# Nanobody mutants against a bacterial MoaD/ThiS family protein

Target, a bacterial MoaD/ThiS family protein: MGSKATLRSTHEKLKPMEIVLNVFGPETSLNQKISVEPETDSLRDVLRALSERTQGPWNRLIRPDLTLEKGCVILVNGRNILSLENLETKIQDGDEITLTVLVTGG

Starting nanobody, numbered sequentially like the target: EVQLVESGGGLVQTGGSLRLSCTASGSISKIRNMGWYRQVPGTQYELVAGIFNKDRPFYEDSVKGRFTISRDNAKNTLYLQMNSLKPEDTGMYYCAGGTKPDNPFSWGQGTQVTVSS

Co-folded model of the target and the binder:
């Protein structure tokens, strides 16, 4: 009990933030505000925090290595992360992250 | 439950224009994510354009600058203006949107776009 609280306060501050998460694709559509506590403000760490949650349709789209399923892309405030810094893109409180399926089925 | 019906497809020559409409059976004012997918039968569906978080447009790279997505909440309609059409744009175009977190993702039945060379 006390060691977890002490560890959290003495080693690395969790950076609580609220994001707007959009998920758009077959079988799944979602828009909601989600509070996460990533280790850093990088998209990589935000995705890690999202993948550790047990609820939500985003869990099917985020692979264990923090990449997306084939045919999916990530947008930050409407811009494809390929035009930003990919997984090192910095995320701010209130930012909009969209996980969208570009190609599916057949 | 919201039903989506696409219209406005047709046969046009290369360089032509079409405007697709997606009319909803109910209010779209609370639907935050909508978009257009297209498919050549026997192939995968690809997202052509979307409006996310009510008003943030997205375009697939091959249609940027040629296609414009828009919505008119008063008419419960999503539009896709398609200019400078190419044979590669040929396909069945489907309107898609989510109503709420608990509702199924809705698809229309599609409207055919055929671009002749």
């Amino acid at each position: 009990m006390g060691s977890k609280a002490t560890l959290r306060s003495t080693h690395e501050k969790l950076k609580p933030m609220e994001i707007v998460l959009n998920v758009f694709g077959p079988e799944t559509s979602l828009n909601q505000k989600i509070s996460v506590e990533p280790e850093t403000d990088s998209l990589r760490d935000v995705l890690r925090a999202l993948s550790e949650r047990t609820q939500g349709p985003w869990n099917r789209l985020i692979r264990p290595d923090l990449t997306l399923e084939k045919g999916c892309v990530i947008l930050v405030n409407g811009r494809n992360i390929l035009s930003l810094e990919n997984l090192e893109t910095k995320i701010q409180d209130g930012d909009e992250i969209t996980l969208t399926v570009l190609v599916t089925g057949g | 439950e919201v039903q989506l019906v696409e219209s406005g497809g047709g046969l046009v020559q290369t360089g032509g224009s079409l405007r697709l409409s997606c009319t909803a059976s109910g209010s779209i004012s609370k639907i935050r994510n909508m978009g257009w997918y297209r498919q050549v039968p026997g192939t995968q569906y690809e997202l052509v354009a979307g409006i996310f978080n009510k008003d943030r447009p997205f375009y697939e790279d091959s249609v940027k600058g040629r296609f414009t997505i828009s919505r008119d909440n008063a008419k419960n309609t999503l539009y896709l203006q398609m200019n400078s059409l190419k044979p590669e744009d040929t396909g069945m175009y489907y309107c898609a949107g989510g109503t709420k977190p608990d509702n199924p993702f809705s698809w229309g039945q599609g409207t055919q776009v055929t671009v002749s060379s």

All structures were computer models, and all binding effects were predicted from them rather than measured.

## F to L at position 105

The predicted effect of F to L at position 105, in CDR3, was an increase in binding. F105 had lain against target F24, G25, P26, E27 and S29. Leucine kept the first three contacts and added a backbone hydrogen bond with P26. Binder D102 and N103 gained backbone bonds with target S29, and binder P104 met target E27. The smaller side chain may have let the loop settle closer. This mutant became the parent.

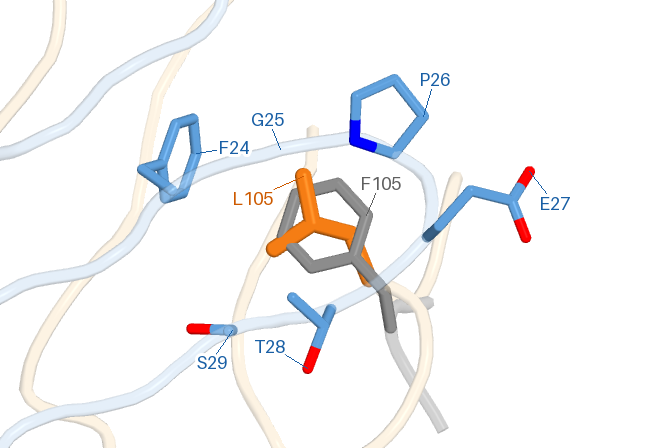
F to L at position 105 beside target F24 to S29, with the old side chain gray, the new one orange and target residues blue. The close-ups each come from a single predicted structure, whose polar contacts are dashed; only those that persist from model to model count as bonds in the text.

## R to H at position 56

R to H at position 56, in CDR2, was judged detrimental to predicted binding. Arginine had formed a salt bridge with target E96, reached G78 and hydrogen-bonded to the backbone of N77. Histidine contacted and hydrogen-bonded to E96 alone. Its rigid ring may have suited the site poorly, and the parent was kept.

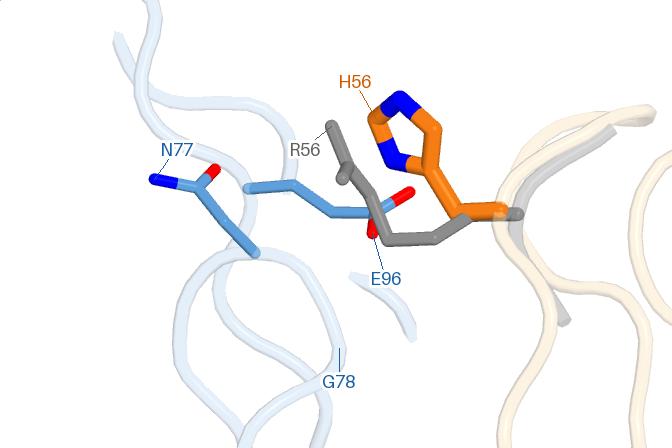
R to H at position 56 near target N77, G78 and E96.

## R to S at position 56 and F to K at position 58

The model estimated that R to S at position 56 with F to K at position 58 greatly diminished binding. No reliable complex emerged. Besides removing the arginine, the pair put a charge where binder F58 had covered the hydrophobic target residues L75 and L102. That was plausibly costly, but the two effects could not be separated.

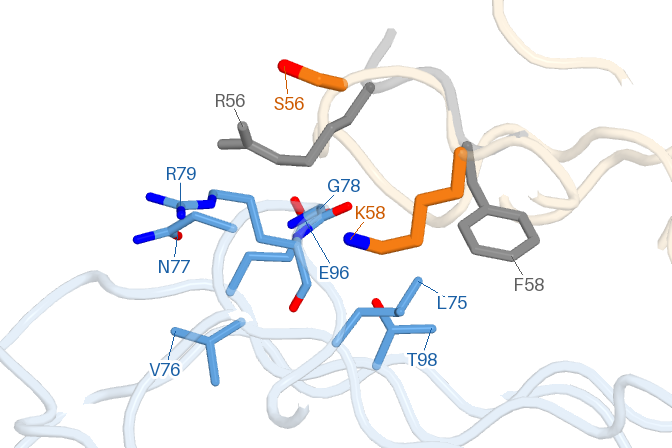
R to S at position 56 and F to K at position 58, laid onto the parent's pose near target L75, N77 and E96.

## D to H at position 102

After D to H at position 102, in CDR3, the predicted affinity was lower. Histidine kept the backbone bond with target S29 and added contacts with target L30 and P57, while binder N33 lost touch with target N22. The added contacts brought no net benefit, perhaps because the ring shifted its neighbours.

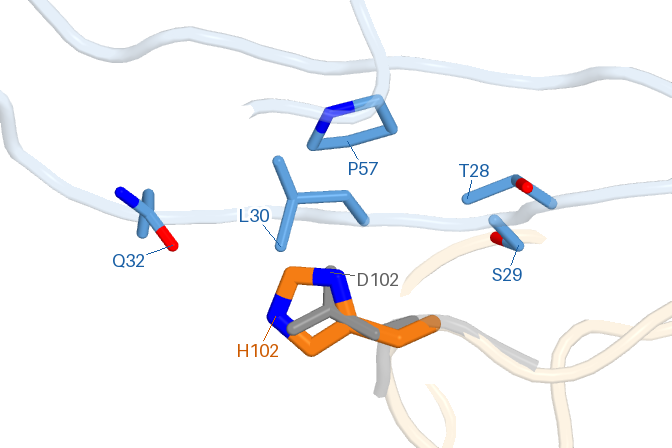
D to H at position 102 near target S29, L30 and P57.

## D to Y at position 102 and L to S at position 105

There was reason to expect that D to Y at position 102 with L to S at position 105 made binding far weaker. The mutant could not be placed with confidence. Serine offered little to replace leucine's nonpolar contact with target F24 to P26, and tyrosine added bulk near target S29. Either could have been responsible.

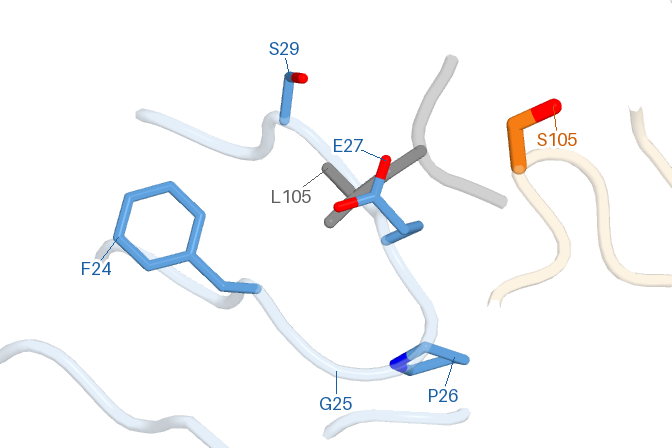
L to S at position 105 beside target F24, G25 and P26.

## P to I at position 104

The computed change in binding for P to I at position 104 was a large decrease, with no dependable binding geometry. Proline had rested against target E27. Because its ring restricts the backbone, it may also have held CDR3 in a shape that isoleucine could not maintain.

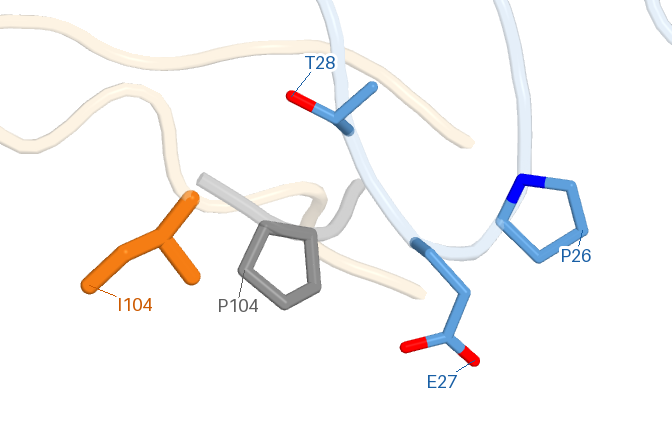
P to I at position 104, laid onto the parent's pose near target P26, E27 and T28.

## L to Y at position 105

The mutant with L to Y at position 105 was rated highly detrimental to predicted binding, and its placement was uncertain. Leucine had fitted against target F24, G25 and P26. The starting phenylalanine had been accommodated there, so tyrosine's hydroxyl, or the extra length it brings, was a possible cause.

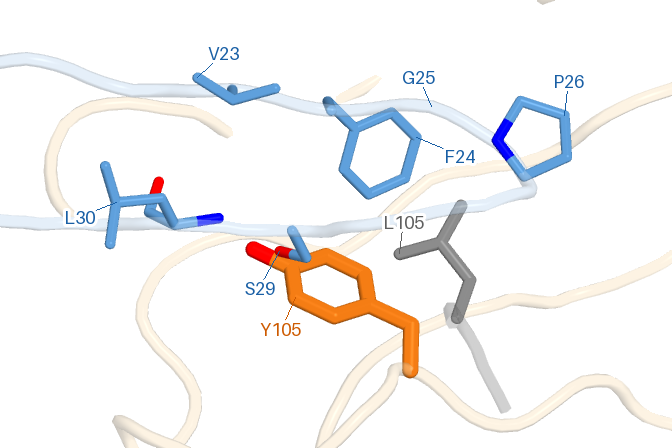
L to Y at position 105, laid onto the parent's pose near target F24, G25 and P26.

## F to Y at position 52

By the model's estimate, F to Y at position 52, in CDR2, sharply reduced binding. No credible pose was found. F52 had sat on target F24, L75 and T98, a largely nonpolar patch on the strands. A hydroxyl buried there may have lacked room or a hydrogen-bonding partner.

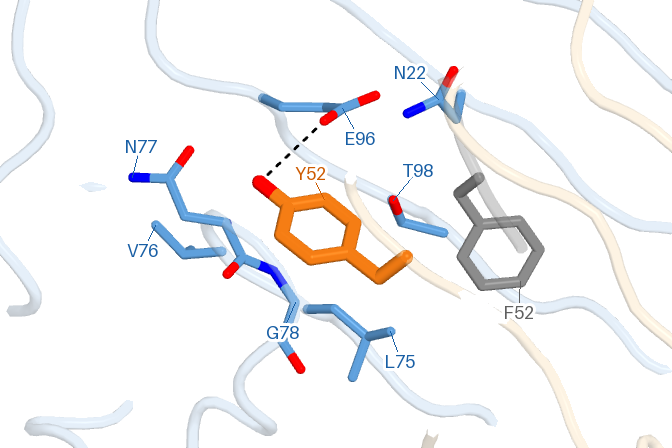
F to Y at position 52 near target L75, E96 and T98.

## G to M at position 35

With G to M at position 35, in CDR1, the predicted affinity was much lower and the pose unresolved. Glycine had only grazed target F24. Its lack of a side chain probably left room for that ring, which methionine would have crowded.

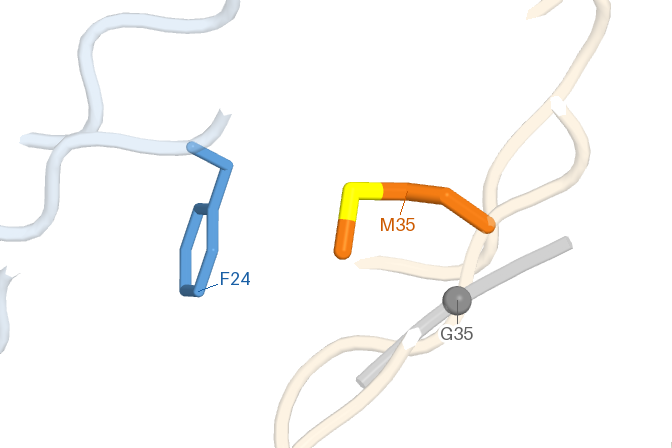
G to M at position 35 beside target F24.

## N to M at position 33

N to M at position 33, in CDR1, was expected to weaken binding. Asparagine had contacted target N22 and F24 and hydrogen-bonded to the backbone of L30. Methionine touched all three but could not make that bond. Binder N53 also lost its bond to target N31, and binder R56 its salt bridge with target E96, suggesting a disturbance that spread to CDR2.

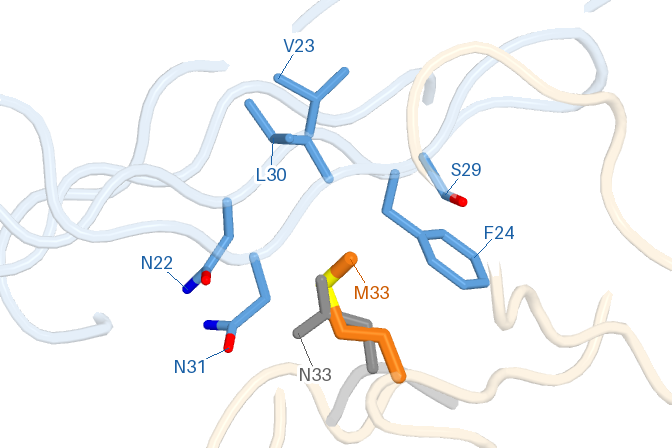
N to M at position 33 near target N22, F24 and L30.

## N to S at position 33 and L to F at position 105

For N to S at position 33 with L to F at position 105, the predicted change was a steep fall in binding. No trustworthy complex was obtained. Serine may have been too short to reach the target L30 backbone, and phenylalanine reversed the earlier favorable mutation beside target P26. Their separate shares were unknown.

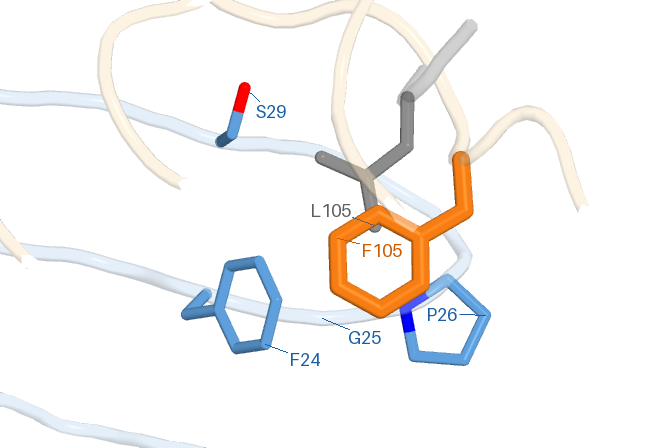
L to F at position 105 beside target F24, G25, P26 and S29.

## L to G at position 105

The computed verdict on L to G at position 105 was strongly unfavorable, and the mutant had no well-defined pose. Glycine removed the side chain that had covered target F24 to P26 and probably made CDR3 more flexible.

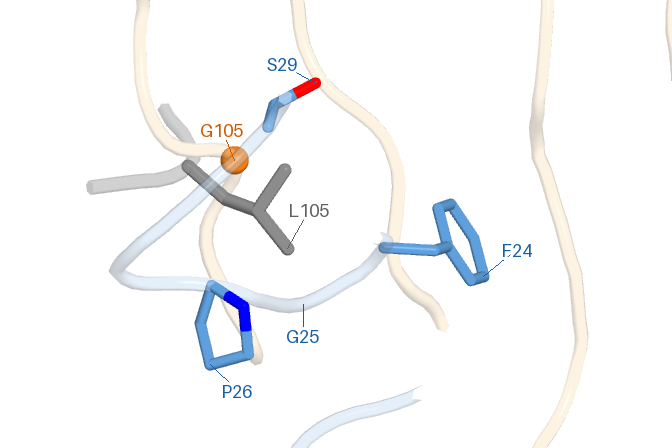
L to G at position 105 beside target F24, G25, P26 and S29.

## N to A at position 33 and N to S at position 53

The model indicated that N to A at position 33 with N to S at position 53 greatly diminished binding. Alanine touched only target F24, giving up N22 and the L30 backbone bond. Serine kept a hydrogen bond to target E96 but lost the one to N31. Binder R56 lost its salt bridge, while the backbone of binder K100 gained a bond to target S29. The thinner polar network probably outweighed that gain.

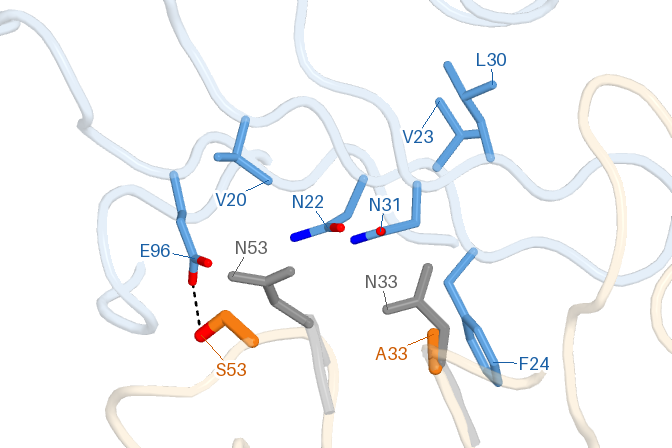
N to A at position 33 and N to S at position 53 near target N22, F24, N31 and E96.

## N to S at position 53

After N to S at position 53 alone, in CDR2, the predicted affinity was lower. Serine retained hydrogen bonds to target N31 and E96 but no longer lay closely against E96. Binder N33 and R56 also lost close contact with target N22 and E96, respectively. The drop was smaller than in the preceding mutant, implying that alanine at position 33 had added to that loss.

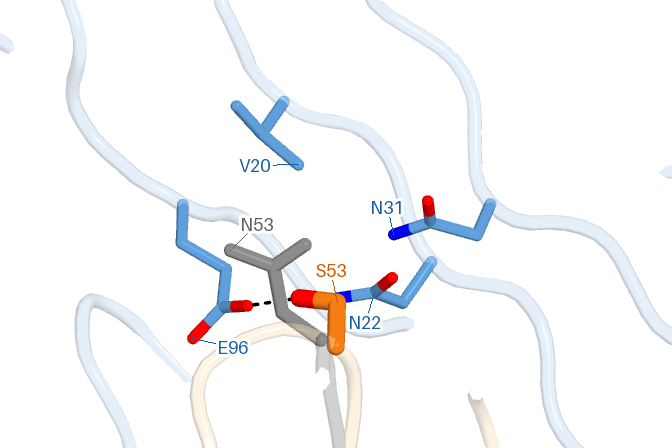
N to S at position 53 near target N22, N31 and E96.

## R to F at position 56

There were grounds to expect far weaker binding from R to F at position 56, which gave no convincing pose. Phenylalanine could not replace arginine's polar bonds to target E96 and N77, and it presumably placed a bulky nonpolar ring beside the E96 carboxylate.

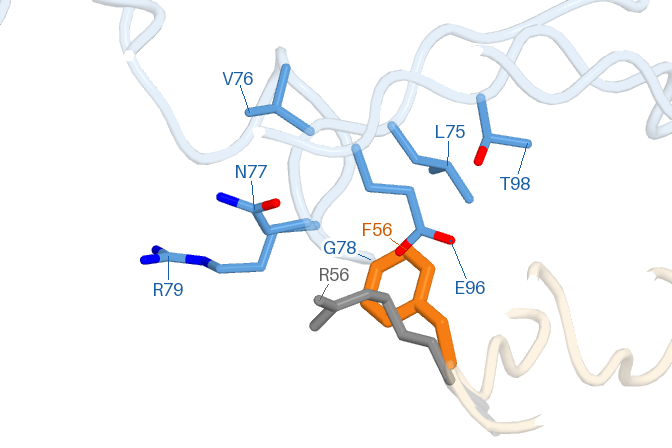
R to F at position 56, laid onto the parent's pose near target N77, G78 and E96.

## R to T at position 56

The predicted change for R to T at position 56 was an increase in binding. Threonine gave up the salt bridge and the contacts with target N77 and G78, but sat against E96 and hydrogen-bonded to it. The backbone of binder N103 gained a further bond to target S29. Histidine had made the same E96 contacts, so these did not explain the gain, although threonine's compact shape may have helped. This mutant became the parent.

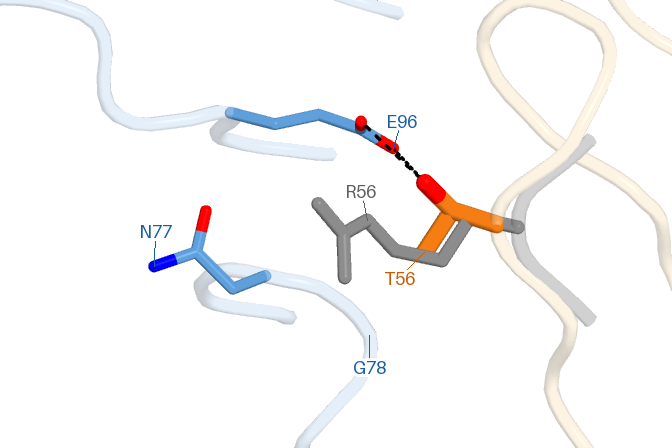
R to T at position 56 near target N77, G78 and E96.

## A to I at position 96 and L to P at position 105

A to I at position 96 with L to P at position 105, both in CDR3, was judged beneficial to predicted binding. Isoleucine pressed against target F24, which alanine had hardly reached. Proline left F24 and G25, gave up the backbone bond with P26 and lay along target P26 to S29.

In the framework, binder Y37 shifted its contact from target F24 to P26, W107 gained a hydrogen bond to the P26 backbone, and L47 met target T100. Binder D102 and N103 lost their paired backbone bonds with target S29. Isoleucine may have taken over covering F24 while proline stiffened the loop, but neither was tested alone. Both mutations were carried forward in the new parent.

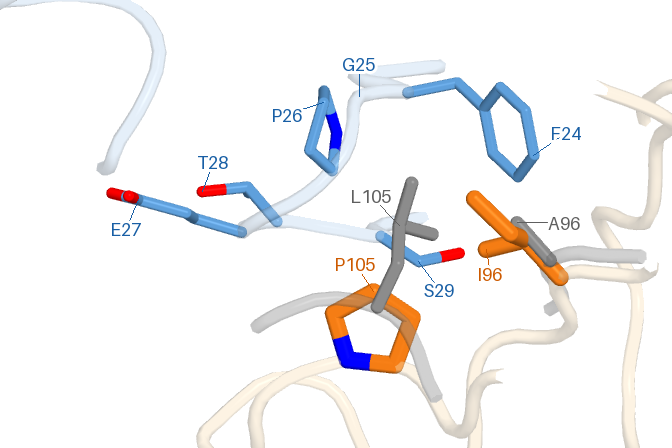
A to I at position 96 and L to P at position 105 beside target F24 to S29.

## R to S at position 32 and N to S at position 53

The model estimated that R to S at position 32 with N to S at position 53 diminished binding. S32 preserved arginine's contact and hydrogen bond with target N31. S53 exchanged contacts with target V20 and N31 for hydrogen bonds to N22 and E96, and binder K54 gained bonds to target G94 and E96. However, binder L47 and T56 lost close contact with target T100 and E96, respectively. The new bonds apparently did not compensate, consistent with the earlier result for serine at position 53. The parent was kept.

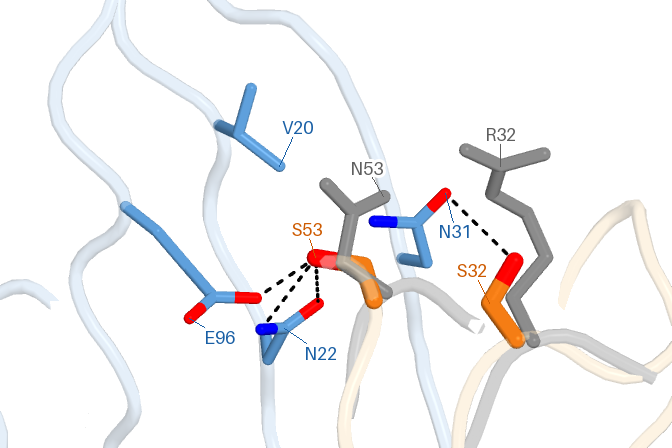
R to S at position 32 and N to S at position 53 near target V20, N22, N31 and E96.

## Final design and the target's preferences

The best design carried R to T at position 56, A to I at position 96 and F to P at position 105, the last by way of leucine. Its modelled interface was confident, and its predicted binding was far better than at the start.

Final sequence: EVQLVESGGGLVQTGGSLRLSCTASGSISKIRNMGWYRQVPGTQYELVAGIFNKDTPFYEDSVKGRFTISRDNAKNTLYLQMNSLKPEDTGMYYCIGGTKPDNPPSWGQGTQVTVSS

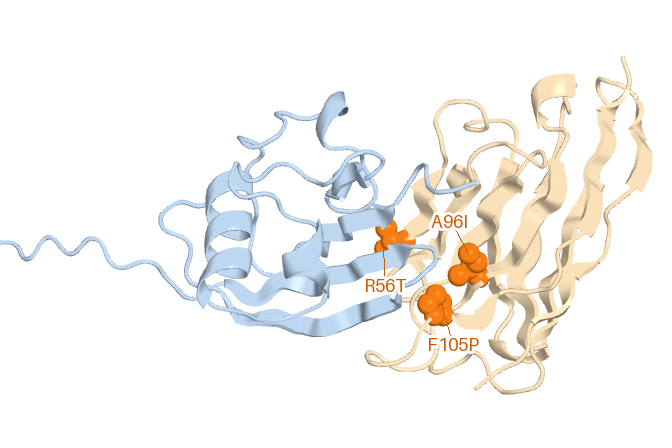
The final complex, with the target pale blue, the binder pale orange and side chains that differ from the start as orange spheres.

The predictions favored nonpolar cover for target F24, L75 and L102, supplied by binder F52, F58 and I96, with glycine kept at position 35. Along target P26 to S29, they favored proline at binder position 104 and a compact nonpolar residue at 105, either leucine or, together with I96, proline. Around target N22, L30, N31 and E96, they favored neutral hydrogen-bonding side chains: asparagine at 33 and 53 and threonine at 56. Binder Y37, Q44, Y45 and L47 held target V101 to G105, partly through backbone bonds, but were never varied.

The predictions argued against tyrosine at binder position 52, methionine at 33 or 35, serine at 53, rings at 56 or 102, and glycine or aromatic residues at 105. A salt bridge to target E96 was not required, and extra contacts alone did not ensure better predicted binding.